Reshaping a minibinder for a nucleotidyl transferase domain

The target is a polymerase nucleotidyl transferase domain-containing protein.

Target sequence: MKLIKPEEHLAIAEFKQKIIDKFGRAEVTIFGSKARGNENVYSDIDLLVLLEGEVNNSIEEEIFDLGFEVELKYDVILGIVIYSKKFWNSSGKLLPLYNNISREGIIVQ

Starting binder: ESRRTRHNNELLAILEKDLAEVERVVRDRGGPPEQAEELLEEMARRVDQLLALIARAGKLYDRRRARRAAQ

In silico complex, binder last:
């Protein structure tokens, strides 16, 4: 991916691993201008996090805190949107964001 | 910090757009079934939660700035 710098790749990978270590299986998908590839090289990183289990306020705070650690380590800004996989694949299909991610999202391996 | 504030506003706009579309779909169905009401509540909760998380991150950032200024 041409617009994602090496340190950004490392940041995203570390963020995903921190989530998996704490919460188990999770899907992380890049969306927004980084996923489109033509916006600009200074675009911030937008990430959709899909968790296998339920999502509540405490879990979301923990994920944001993990993101903050990564932001400080790699000097990046992460935009984080969190849903349960169950919601995303049911009612979430009504969301404009669902259509955007389906069209141009990049799943983080 | 203005970069982070701008980015947070973009994320908020995304969620608010999602909420508005859900509200429109629910309205156009001729009234909310129970599932649509749950979806509206979930989307409203997501907007409120993002605002709370932005405020939390701002406090953590301010604490880091204060430590650096004290050095």
């Amino acid at each position: 991916m041409k617009l994602i710098k090496p340190e950004e790749h490392l940041a995203i990978a570390e963020f995903k691993q921190k989530i998996i270590d704490k919460f188990g299986r999770a899907e992380v998908t890049i969306f927004g201008s980084k996923a489109r590839g033509n916006e600009n090289v200074y675009s911030d990183i937008d990430l959709l996090v899909l968790l296998e289990g339920e999502v509540n306020n405490s879990i979301e705070e923990e994920i944001f805190d993990l993101g903050f650690e990564v932001e400080l380590k790699y000097d990046v800004i992460l935009g984080i949107v969190i849903y349960s996989k169950k919601f995303w694949n049911s009612s979430g299909k009504l969301l404009p964001l669902y259509n955007n991610i389906s069209r141009e999202g990049i799943i983080v391996q | 910090e203005s970069r982070r504030t701008r980015h947070n506003n973009e994320l908020l706009a995304i969620l608010e757009k999602d909420l508005a579309e859900v509200e429109r779909v629910v309205r156009d169905r001729g009234g909310p079934p129970e599932q649509a009401e749950e979806l509206l509540e979930e989307m409203a909760r997501r907007v409120d939660q993002l605002l709370a998380l932005i405020a939390r991150a701002g406090k953590l950032y301010d604490r880091r700035r204060a430590r650096r200024a004290a050095q």

Every structure and every shift in binding described here comes from computation, not experiment.

What do A44I and L53Y do to the binder's second helix, where A44 has no steady partner and L53 rests against target E60, E61 and F64?

Prediction: little changes, and the start remains the running best. Y53 touches target F64 and hydrogen-bonds to its backbone, but binder Q49 loses a backbone bond to target N57, possibly an even trade.

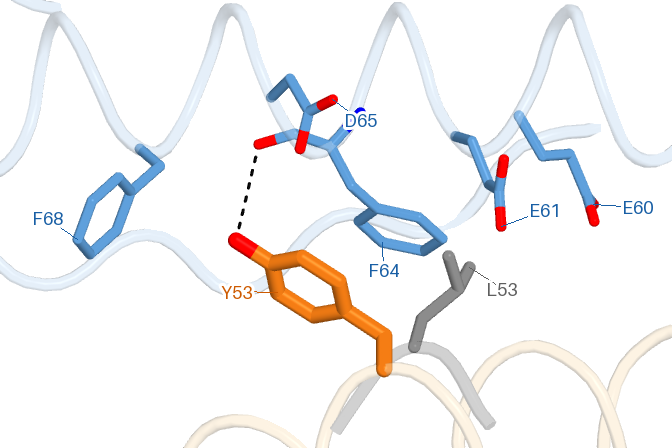
L53Y beside target E60, E61 and F64, with the old side chain gray, the new one orange and the target blue. The close-ups each come from a single predicted structure, whose polar contacts are dashed; the text goes by what most predictions agree on, which may be fewer bonds.

In the binder's first helix, D18 lies against target L95 and P96 and hydrogen-bonds to the L97 backbone. What comes of lengthening it with D18E?

Prediction: the modelled interaction gets weaker, and the edit is dropped. The binder cannot be placed reliably. Since the charge is unchanged, reach probably matters.

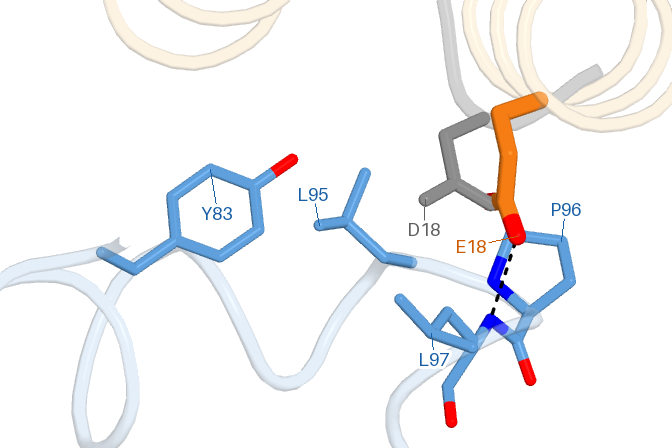
D18E near target L95, P96 and L97.

What about R4Y with M43A? In the first helix, R4 pairs with target E71 and touches I77; in the second, M43 meets target L95.

Prediction: a loss, so the start stands. Without a dependable pose, contacts cannot say which edit is responsible.

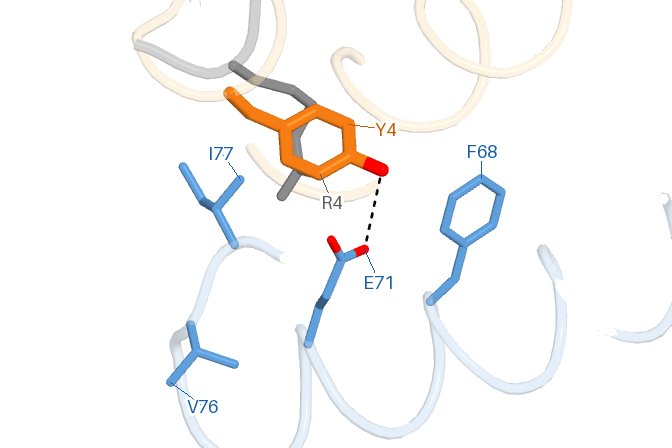
R4Y near target F68, E71 and I77.

Binder K17 also touches target P96. What if K17Y and D18I remove two neighbouring charges?

Prediction: the pair is far inferior by the score and is discarded. Its placement is uncertain. Isoleucine cannot make aspartate's hydrogen bond, though K17Y may also contribute.

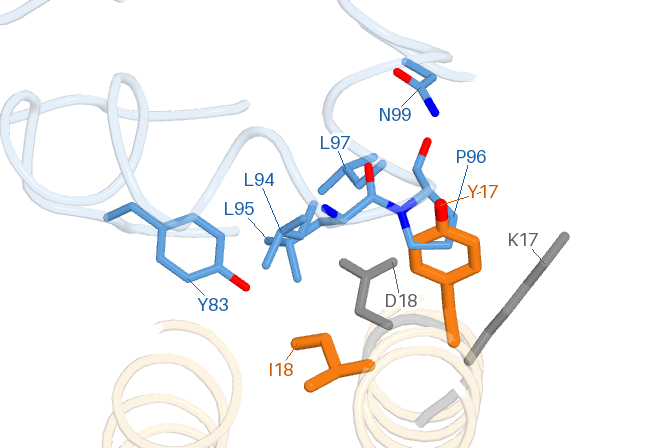
K17Y and D18I, overlaid on the earlier pose, near target L95, P96 and L97.

How do D18V and E21I fare, replacing two first-helix acids beside target P96 with hydrophobic side chains?

Prediction: a large loss, and neither is kept. No clear pose emerges; losing the bond to target L97 is one plausible cause.

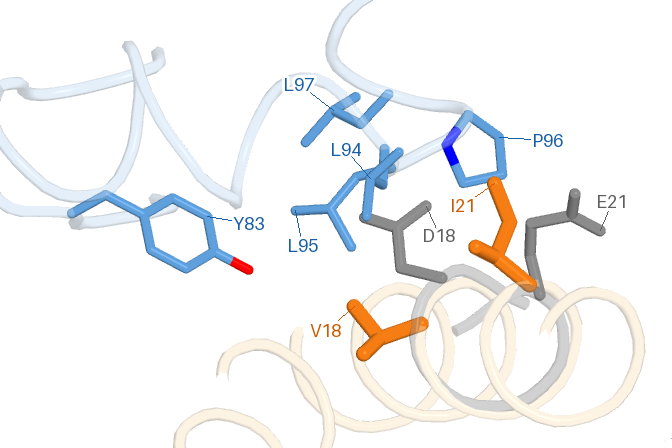
D18V and E21I near target L95, P96 and L97.

And if D18V comes with L15W, enlarging a first-helix leucine that only grazes target V81 and Y83?

Prediction: the modelled interaction gets much weaker, leaving the start in place. The pose is again unresolved, and the tryptophan's effect cannot be separated from the missing aspartate's.

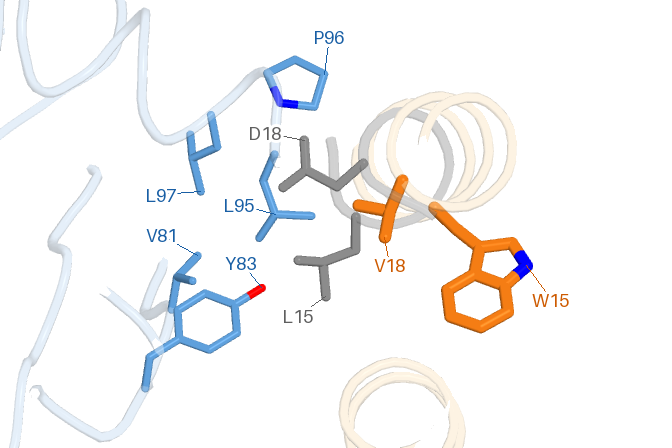
L15W and D18V near target V81, Y83 and L97.

On the second helix, Q49 hydrogen-bonds to target E60 and the N57 backbone, while R64 leans on target L72. What follows from Q49E and R64M?

Prediction: roughly a tie, and neither carries forward. E49 sits near the like-charged target E60, and M64 has no steady contact. Binder E38 gains a hydrogen bond to target S91, perhaps compensating.

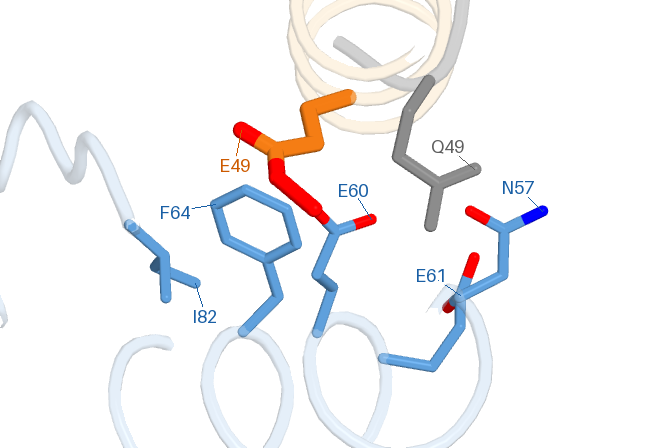
Q49E near target N57, E60 and F64.

Second-helix R46 forms a salt bridge with target E60, bonds to the I82 backbone and touches Y83. Does R46K make a difference?

Prediction: a large gain, making this the running best. Lysine keeps all those contacts, and binder R56 adds a salt bridge to target E61. The compact amine may fit this spot better, but contacts hardly explain the size of the gain.

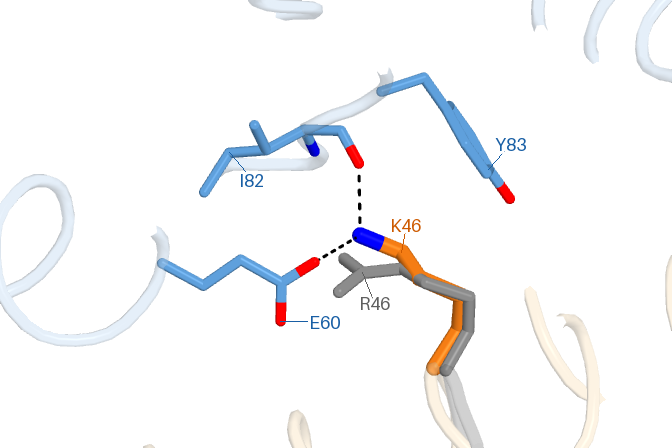
R46K near target E60, I82 and Y83.

What happens when D18L replaces the partner of target L97, and V22M lengthens a first-helix residue that just brushes target L95?

Prediction: far inferior by the score, so both are set aside. There is no trustworthy pose, but leucine, though close to aspartate in size, cannot accept a hydrogen bond, which may matter.

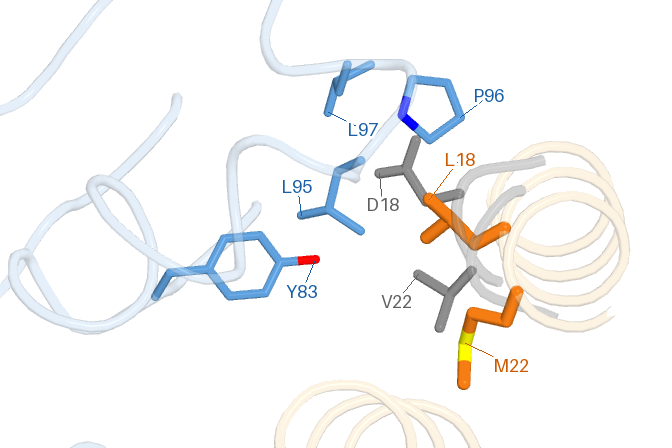
D18L and V22M near target L95, P96 and L97.

What does R4W alone do, given arginine's salt bridge to target E71 and its contact with I77?

Prediction: the modelled interaction gets stronger, and W4 joins the running best. It lies against target F68 and I77 and hydrogen-bonds to E71. Indole probably suits this patch by offering both a broad face and a hydrogen-bond donor.

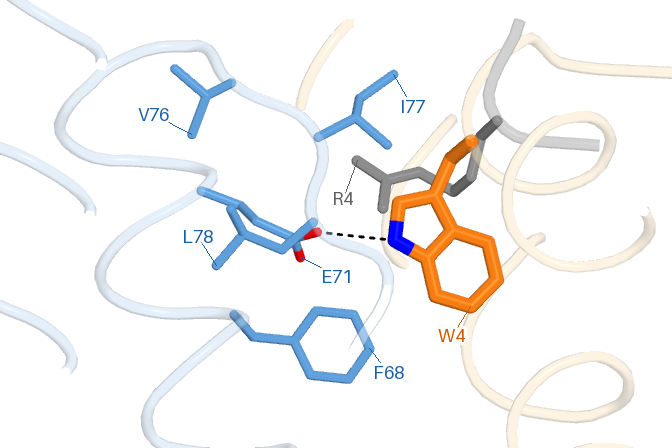
R4W near target F68, E71 and I77.

Binder V22 scarcely reaches target L95. How does the larger side chain of V22L compare?

Prediction: a loss, so valine stays. L22 reaches target L94, but binder I14 loses touch with target L97, suggesting that the bulk shifts the helix.

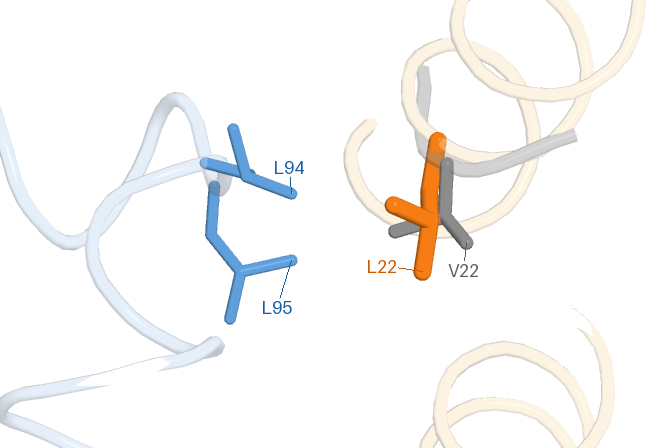
V22L near target L94 and L95.

Binder L53 now touches only target F64. What does L53Y do by itself in this setting?

Prediction: it is superior by the score and is kept. Y53 stays on target F64, binder L50 joins it, and binder R56 regains a salt bridge to target D65. The earlier tie may reflect A44I or the different background.

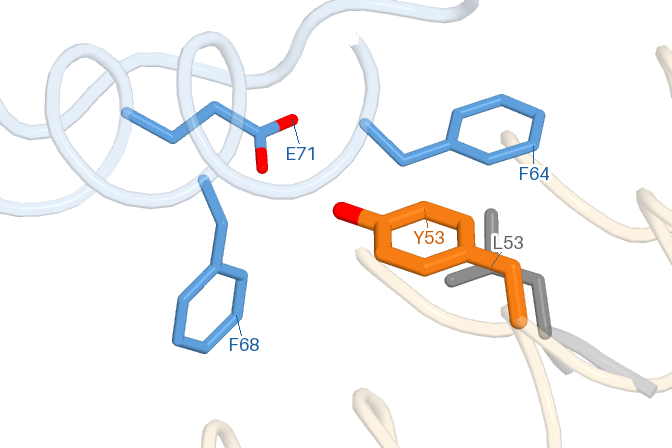
L53Y near target F64, F68 and E71.

Binder L15 now rests on target V81, and binder M43 on target L95. What if L15A shrinks one while M43F enlarges the other?

Prediction: a large loss, and the running best holds. F43 touches target Y83, F87 and L95, while A15 loses target V81. A cavity, crowding or both could be responsible.

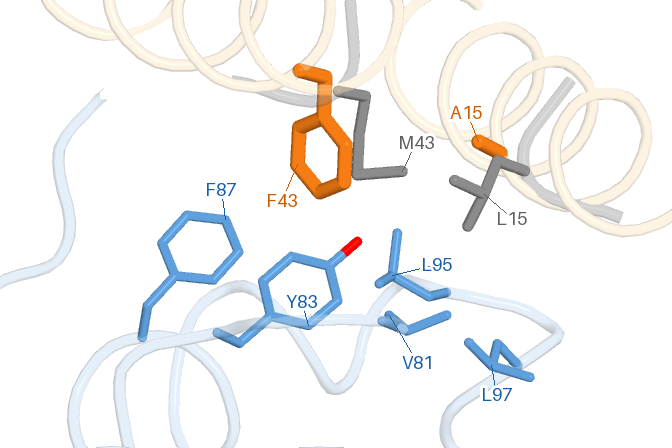
L15A and M43F near target V81, Y83, F87 and L95.

First-helix R3 pairs with target D44 and touches I77, but lies near the positive target K5. Where does R3Y lead?

Prediction: essentially no change, so arginine remains. Y3 hydrogen-bonds to target D44 and the Y42 backbone, perhaps balancing the lost salt bridge.

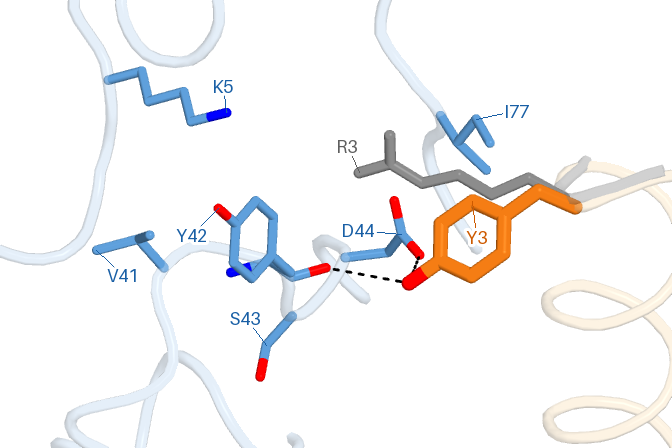
R3Y near target K5, Y42, D44 and I77.

What of D18Y alone, placing a ring where aspartate meets target L95, P96 and the L97 backbone?

Prediction: the modelled interaction gets much weaker, and D18 stays. No reliable pose results; tyrosine is probably too large to reproduce that close backbone bond.

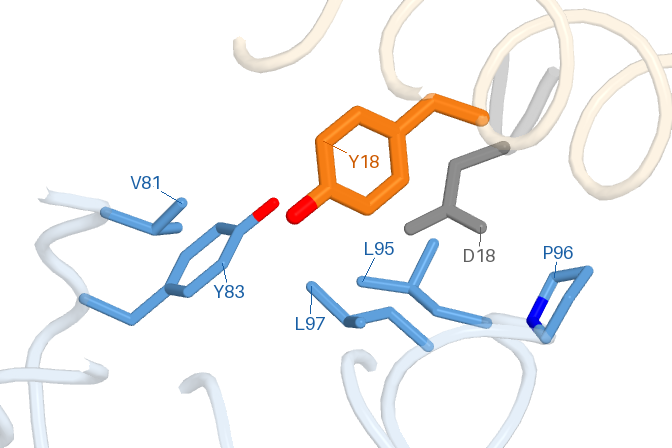
D18Y, overlaid on the earlier pose, near target L95, P96 and L97.

The next step combines L15Y, at the contact with target V81, and D18V, at the bond to target L97. Which way does it go?

Prediction: a large loss, and both are dropped. Y15 still meets target V81, but V18 touches only target P96. The missing backbone bond is a likely cause, although this step does not isolate it.

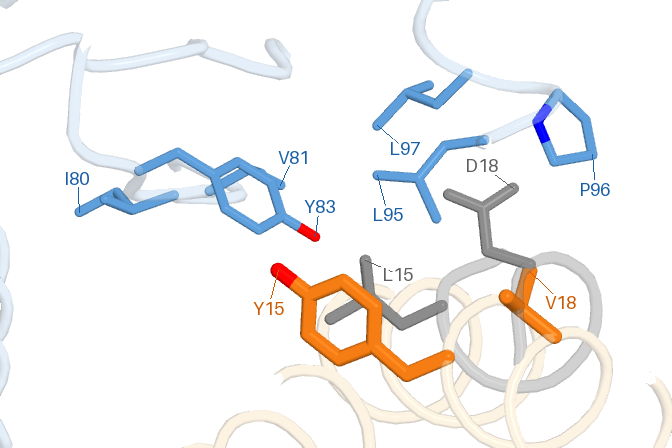
L15Y and D18V near target V81, P96 and L97.

In the second helix, M43 touches target L95 and R65 forms a salt bridge with target D75. What do M43S and R65M bring?

Prediction: a gain, and both enter the running best. S43 only skims target L95, and M65 only skims target L72 and D75. These thinner contacts do not explain the result, and neither edit can take sole credit.

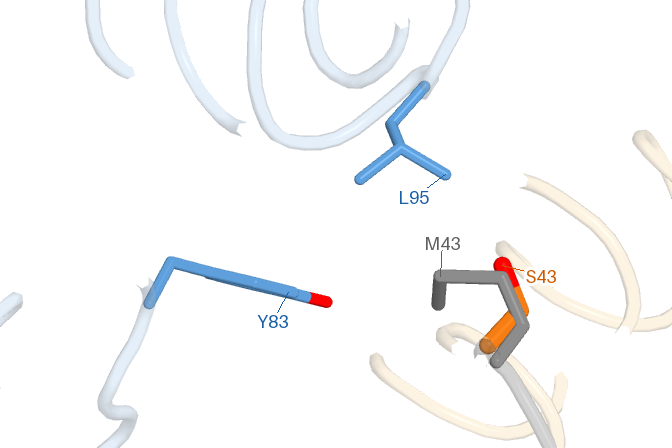
M43S near target Y83 and L95.

How do Y53I and Y61F play out, replacing second-helix tyrosines, the former on target F64 and the latter on target F68 and L72?

Prediction: inferior by the score, so both tyrosines stay. The replacements keep those partners, but binder A57 loses target F68. Given the earlier gain from L53Y, losing that ring may matter, though Y61F could too.

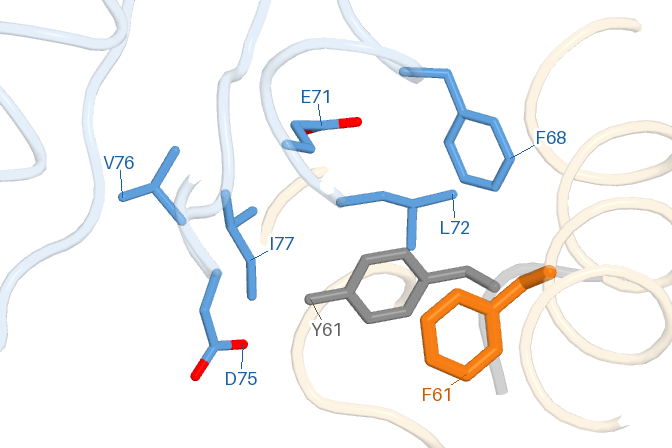
Y61F near target F68, E71 and L72.

In the binder's loop, G31 has no steady partner, while second-helix R64 touches target L72. What is the effect of G31L with R64E?

Prediction: the modelled interaction gets stronger, and both carry forward. L31 reaches target L94, and E64 stays against target L72. The added hydrophobic contact may help, but so might the charge reversal.

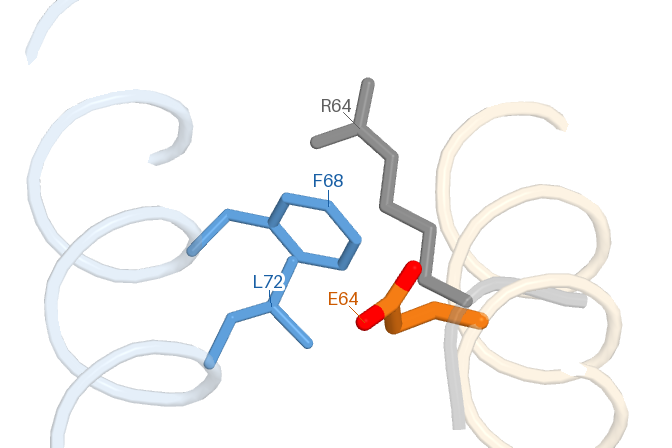
R64E near target F68 and L72.

This design is the overall best, a large predicted gain over the start with a confidently modelled interface. It carries R4W, G31L, M43S, R46K, L53Y, R64E and R65M.

Final binder: ESRWTRHNNELLAILEKDLAEVERVVRDRGLPPEQAEELLEESARKVDQLLAYIARAGKLYDREMARRAAQ

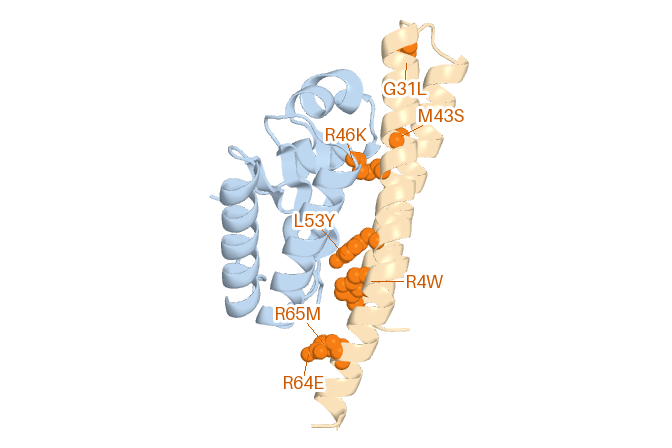
The whole final complex, with the target pale blue, the binder pale orange and side chains that differ from the start as orange spheres.

What, then, does this target want? On the binder's first helix, the predictions favor aspartate at 18 for the target L97 backbone and tryptophan at 4 for target F68, E71 and I77. They retain binder H7, bonded to target D46, and binder L11 and L15 over target V81.

On the second helix, they favor lysine at 46 between target E60 and the I82 backbone, and tyrosine at 53 on target F64, with binder L60 and Y61 covering target F68. M43S with R65M, and G31L with R64E, are supported only as pairs.

The predictions argue against replacing binder D18, even with glutamate, against V22L, and against combining L15A with M43F. Touching more of the target does not by itself bring a predicted gain.